# A minibinder along the strand edge of an Lrp/AsnC domain

The binder covers an exposed β-strand near the end of the target chain. This strand offers backbone groups for pairing and a row of mostly hydrophobic side chains, with helix-borne arginines on one side and a loop carrying leucine and tyrosine on the other. The target is an Lrp/AsnC ligand binding domain-containing protein from a Candidatus Bathyarchaeota archaeon.

Target sequence: MTIAYILINVESGSEADVSRALRGISEVKEVYGLYGLYDLIAKIEVDSVSTVRDVVSSKMRALKGVRSTLTMIVVE

Starting minibinder, 93 residues: DEIKDIIAFAEALESIDVDMLDKSIEVDLDGKDVKGKFILKRKDKNGLMSYKFELDIKNKGKIKSKGKKNEEEIKKELKKLVKELRKIADQLQ

Predicted structure:
Amino acid sequence: MTIAYILINVESGSEADVSRALRGISEVKEVYGLYGLYDLIAKIEVDSVSTVRDVVSSKMRALKGVRSTLTMIVVE
Amino acid sequence: DEIKDIIAFAEALESIDVDMLDKSIEVDLDGKDVKGKFILKRKDKNGLMSYKFELDIKNKGKIKSKGKKNEEEIKKELKKLVKELRKIADQLQ
Repeated sequence: MTIAYILINVESGSEADVSRALRGISEVKEVYGLYGLYDLIAKIEVDSVSTVRDVVSSKMRALKGVRSTLTMIVVE
Repeated sequence: DEIKDIIAFAEALESIDVDMLDKSIEVDLDGKDVKGKFILKRKDKNGLMSYKFELDIKNKGKIKSKGKKNEEEIKKELKKLVKELRKIADQLQ
């Protein structure tokens, strides 16, 4: 079991749409809005680090409105 | 905005508690004009930890650092990297 937290910045006005799209990703377990440097935080639970990287690159960064991501992964 | 992304990267590295870490950690920043990566491997059998740091700022340059050091030296290196990131963010303003 690998847990990762992804901080996400979005284009102005896209927070609700991106948040909704993130919650539609099966690996994403939690999504919260933030104040400060990042707009959203998502929690991912998967079997491996490579799966975290795949989800972030292929499913999260591909969403319309995502400007940047910062991923923190704790690795065995 | 690369400035905000670099500051967030610095804050992420600053949050790492090396004393409490019995696992490896990876921090990956992917912004429009800046990419960053920090990897810290847990202690090997000799008590040494490997790390890798990369920062790539579009049209400004790249910074890379890596090493294998004991826990106390890693703490010092992390503090140095955080200071360097904040300095770079200040210079980009």

The binder's first strand runs antiparallel to this edge, with S24, E26, D28 and D30 making backbone hydrogen bonds to target V75, I73, T71 and T69, respectively. Its first helix lies over target L37, Y38, L70 and M72. Residues below belong to the binder unless marked as the target's.

All structures and outcomes are computed, not measured, with each change judged by how a predicted interface responds. Every candidate is made from the best design so far, the current lead, and compared with it.

## The paired strand and the helix beside it

The first candidate combines F9G and E26S. F9, in the first helix, rests on target L70, while E26 forms a salt bridge with target R53 and lies against target I73. The result is a large predicted loss, and the binder can no longer be placed reliably. Glycine may weaken the helix and serine cannot keep the salt bridge, so either could be responsible.

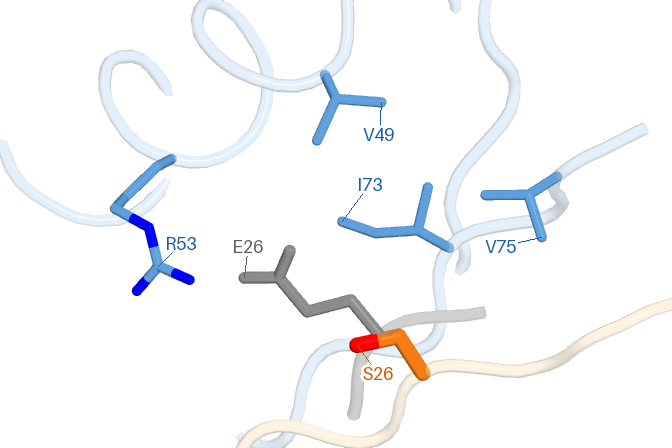
E26S near target V49, R53, I73 and V75, with the old side chain gray, the new one orange and target residues blue. Throughout, dashed lines are the polar contacts of just the one model drawn; the text goes by what most predictions agree on, which may be fewer bonds.

Next come A12I, at a helix residue touching target L70 and M72, and D30L, which replaces a salt-bridge partner of target R61. The pair is predicted to be very harmful, leaving no dependable model of the complex. Isoleucine may crowd a space suited to alanine, and leucine offers the arginine no polar partner.

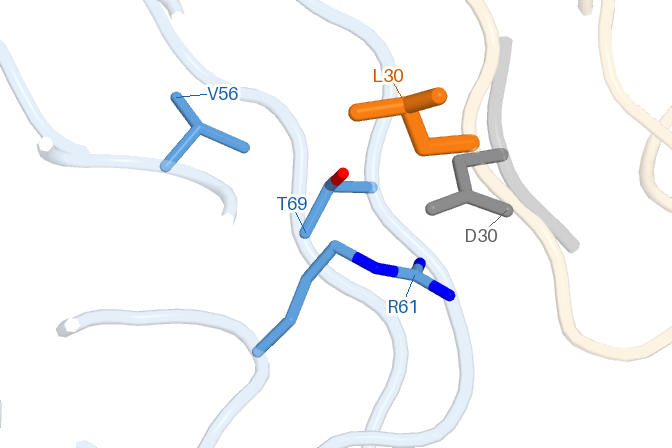
D30L with target V56, R61 and T69.

S24A and D30Y change opposite ends of the strand, where S24 pairs with the backbone of target V75 and D30 engages target R61 and T69. They bring a large predicted gain, and this candidate becomes the current lead. Both positions keep their backbone bonds, A24 now nestles against target V75, and Y30 lies against target R61. K23 gains a backbone bond and contact with target V75, and D22 reaches target E76, although K23 leaves target V74 and F9 eases away from target L70. A closer fit around target V75 and an aromatic ring beside the arginine may both contribute.

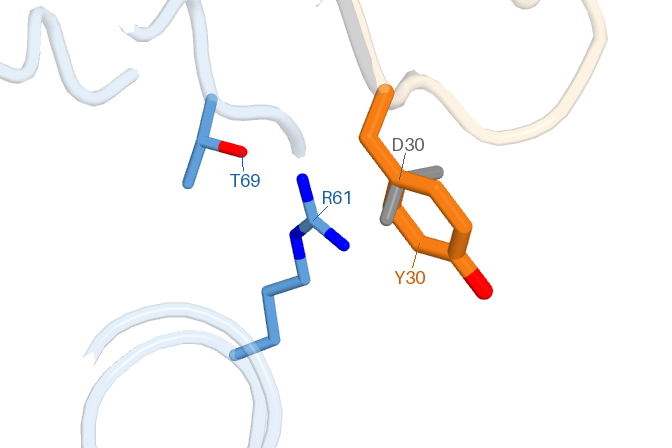
D30Y with target R61 and T69.

In mid-strand, I25E replaces a residue touching target V74, and D28L replaces the remaining salt-bridge partner of target R61. A large predicted loss follows, with no convincing bound arrangement. Both exchanges plausibly mismatch their surroundings, putting charge beside valine and hydrocarbon beside arginine.

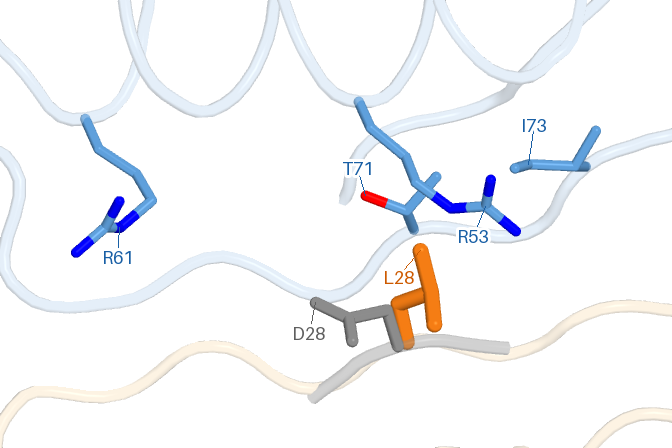
D28L among target R53, R61, T71 and I73.

## Around target R53 and the end of the chain

K23E and E26Q alter a lysine hydrogen-bonded to the backbone of target V75 and E76, and the glutamate paired with target R53. Together they are predicted to be very harmful. E23 stays in contact but loses those hydrogen bonds, Q26 holds the arginine by a neutral hydrogen bond, and D28 loses its bridge to target R61. Weaker charge pairing and repulsion from target E76 probably outweigh the helix's renewed contact with target L70.

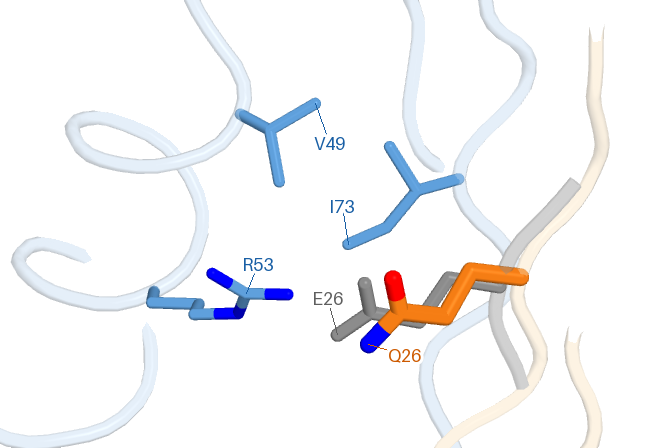
E26Q with target V49, R53 and I73.

A24S restores serine where alanine touches target V75, alongside V82I in the second helix, which has no lasting target contact. The predicted loss is large, and the binder's placement becomes uncertain. Alanine may suit the valine better, but the starting design docks with serine here, so an effect of V82I on the fold is also possible.

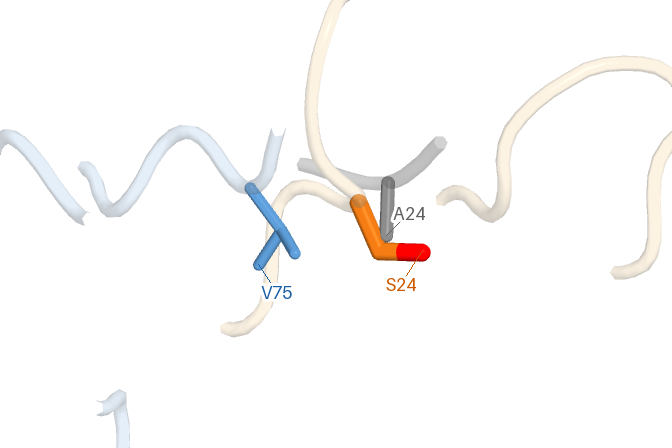
A24S beside target V75, with the variant laid onto the earlier design's pose.

Another candidate joins A24I, again facing target V75, with G31D, where glycine only grazes target R67 and S68. This too gives a large predicted loss. D31 meets target S68, but I24 keeps only its backbone bond, I25 leaves target V74, and K23 loses its hydrogen bond to target E76. The branched isoleucine may unsettle this end of the strand.

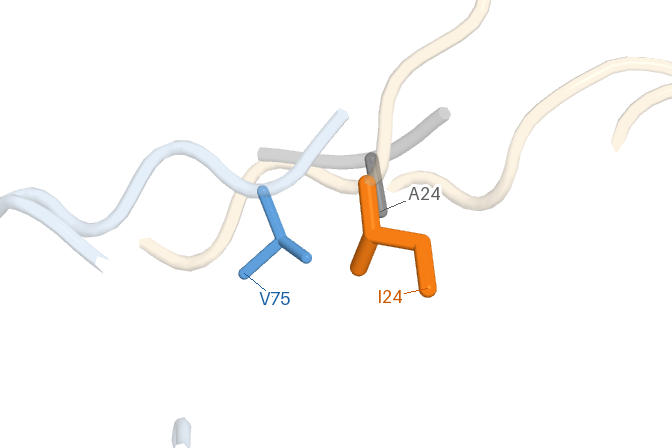
A24I beside target V75.

## The hydrophobic row and its charged flanks

F9L changes a helix residue now just brushing target L70, and V27K changes a strand residue resting on target M72. The combination is predicted to be very harmful, and no reliable complex emerges. A charge in the hydrophobic row is a likely cause, though the helix replacement cannot be excluded.

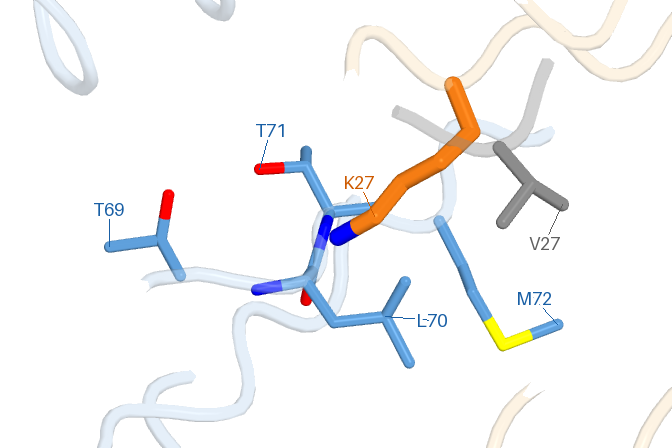
V27K near target T69, L70, T71 and M72, with the variant superimposed on the earlier design's pose.

K23D and Y30E introduce acids where lysine holds target V75 and E76 and tyrosine meets target R61. The outcome is a large predicted loss. D23 lacks the lysine's hydrogen bonds and D22 leaves target E76, perhaps through repulsion among the acids. E30 touches target R61 without forming a salt bridge, D28 loses its own, and K37 comes near the like-charged target R53. An added acid beside an arginine evidently need not pair with it.

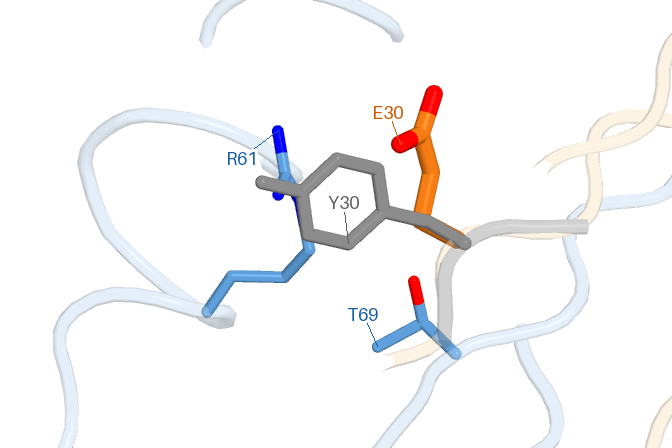
Y30E with target R61 and T69.

## The rim near target S68 and the supporting fold

I3V, D5H, M49F and S65G arrive together. D5, in the first helix, hydrogen-bonds to target Y38 and S68, whereas I3 in that helix, M49 in the third strand and S65 in the fourth make no lasting target contact. The set is predicted to be helpful and is carried into the current lead. H5 settles against target L37, while K4 loses a hydrogen bond to that residue's backbone and A12 leaves target M72. These contacts do not explain the gain, which may arise within the binder's fold.

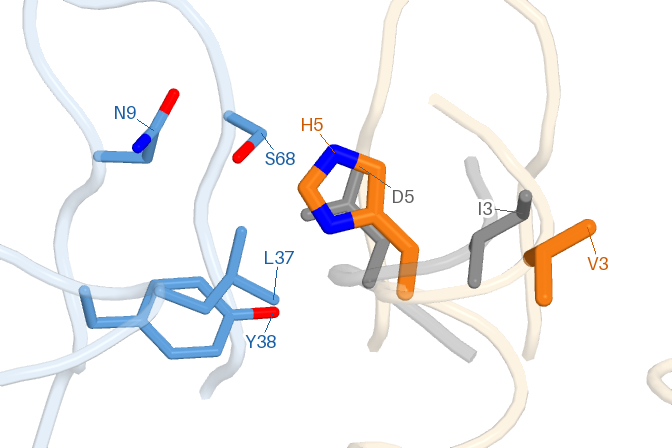
D5H and I3V, shown with target N9, L37, Y38 and S68.

G31A adds a methyl group where glycine skims target R67 and S68, and K43I changes a loop residue with no persistent target contact. There is a predicted gain, and both join the current lead. Contacts are essentially unchanged and offer no explanation, although alanine might steady the strand's end by restricting its backbone.

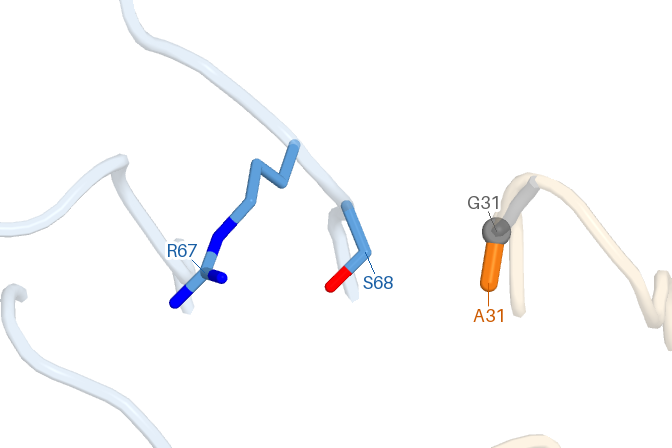
G31A beside target R67 and S68.

## Both faces of the paired strand

The next candidate carries F9E, I25D, E26N and L29A. In the current lead, L29 and, more faintly, F9 touch target L70, I25 touches target V74, and E26 bridges to target R53. The predicted loss is large, with no trustworthy docking. Stripping so much hydrophobic surface along with a salt bridge probably leaves the backbone pairing unsupported.

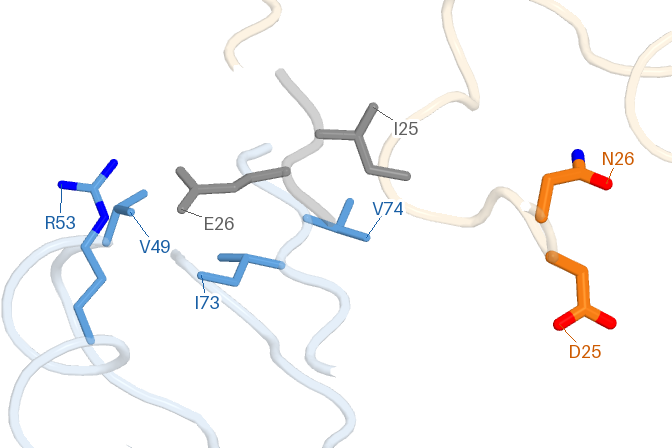
E26N and I25D near target V49, R53, I73 and V74, with the variant laid onto the earlier design's pose.

A24Y and Y30Q replace the alanine against target V75 and the tyrosine against target R61. They are predicted to be harmful. Y24 reaches target V49 and hydrogen-bonds to target R53, and Q30 still touches target R61. However, K23 loses its backbone bond to target V75 and D28 loses its salt bridge, suggesting that the new contacts come at the expense of more useful ones.

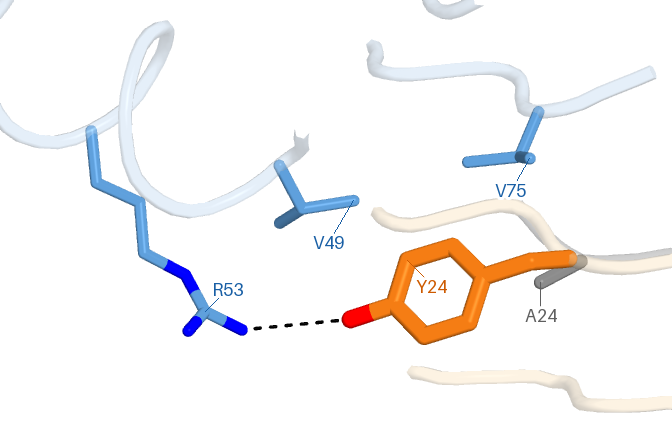
A24Y with target V49, R53 and V75.

The same positions, facing target V75 and R61, next receive A24I and Y30H. Here the predicted loss is large. Both new residues keep the local contacts, but K23 again loses its backbone bond to target V75. Every candidate with a bulky residue at position 24 disturbs a K23 hydrogen bond, which hints at crowding, though none isolates that replacement.

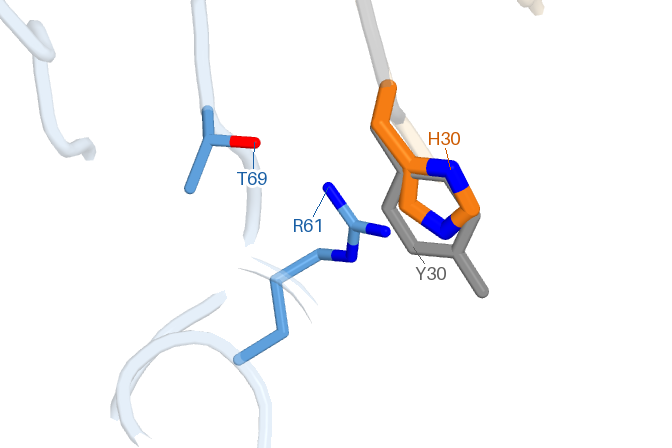
Y30H with target R61 and T69.

## The charges at target E76 and R53

K23R changes the lysine bound to target V75 and E76, while E26N changes the acid paired with target R53. A predicted loss results. R23 keeps the backbone bond to target V75 but not the hydrogen bond to target E76. N26 touches target V49 and I73 and hydrogen-bonds to target R53, and D28 switches its salt bridge from target R61 to R53. With the charge gone from position 26, one acid seems unable to serve both arginines.

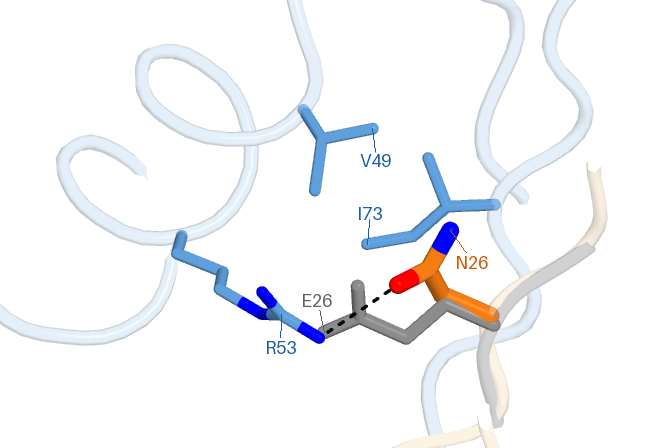
E26N with target V49, R53 and I73.

D22K reverses the charge of a loop residue touching target E76, and I39L alters a second-strand residue at the fringe of target R53. The pair is predicted to be harmless but brings no clear gain, so the current lead stays. K22 still touches target E76, while L39 makes no lasting contact. K23 loses its hydrogen bond to target E76 and K37 moves away from target R53, effects that may cancel.

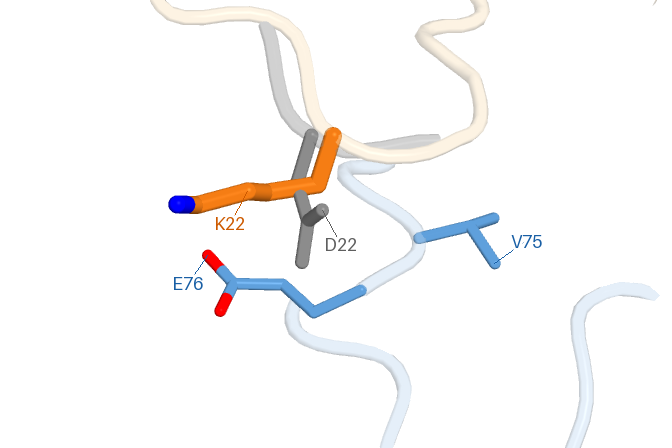
D22K beside target V75 and E76.

E26D shortens the acid bridging to target R53, and I39M replaces the isoleucine that grazes the same arginine. This candidate is predicted to be harmful. D26 retains the salt bridge and its contacts with target I73, while M39 has no regular contact with the target. The contacts say little about the loss, though the shorter acid may pair with poorer geometry or methionine may fit the fold less well.

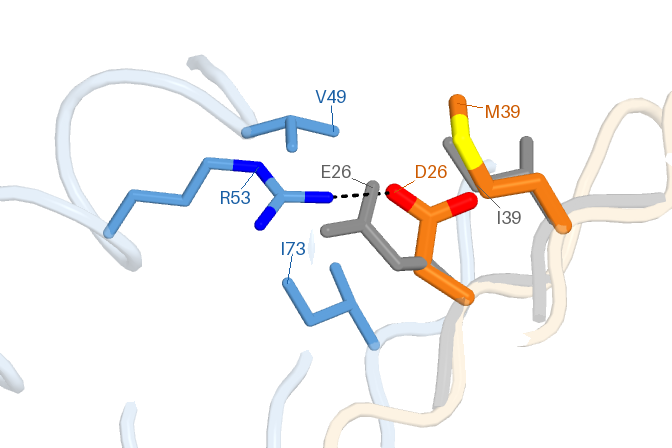
E26D and I39M, shown with target V49, R53 and I73.

## The whole interface

The best design is the candidate that adds G31A and K43I to the earlier S24A, D30Y, I3V, D5H, M49F and S65G. It shows a large predicted gain over the start, and its interface is modelled with confidence. In this complex, H5 lies against target S68 and hydrogen-bonds to it.

Final sequence: DEVKHIIAFAEALESIDVDMLDKAIEVDLYAKDVKGKFILKRIDKNGLFSYKFELDIKNKGKIKGKGKKNEEEIKKELKKLVKELRKIADQLQ

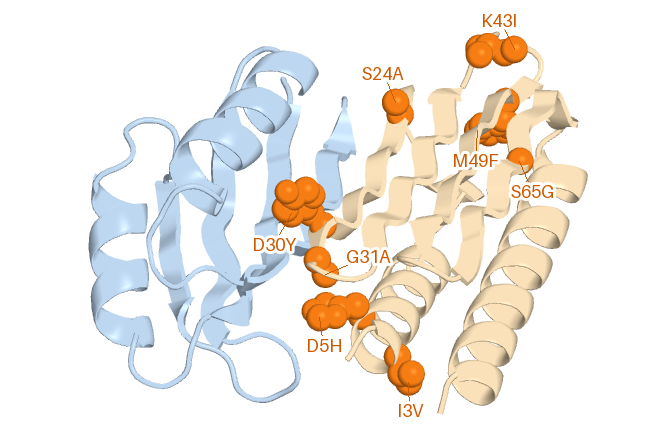
The final complex, with the target pale blue, the binder pale orange and side chains that differ from the start as orange spheres.

The predictions favor a binder strand that pairs with the backbone of target T69, T71, I73 and V75, backed by a helix whose K4, H5 and A8 cover target L37, S68 and Y38. On one face of the strand, they favor hydrophobic I25, V27 and L29 against target V74, M72 and L70. On the other, they favor glutamate at 26 for target R53 and aspartate at 28 for target R61, flanked by a small alanine at 24 and a tyrosine at 30. Lysine is the preferred residue tried at 23, beside the target's acidic end.

The predictions disfavor candidates with charges in the hydrophobic row, acids at 23, bulk at 24, or neutral residues in place of the acids at 26 and 28. Because every candidate carries several replacements, each preference is an inference from combined changes.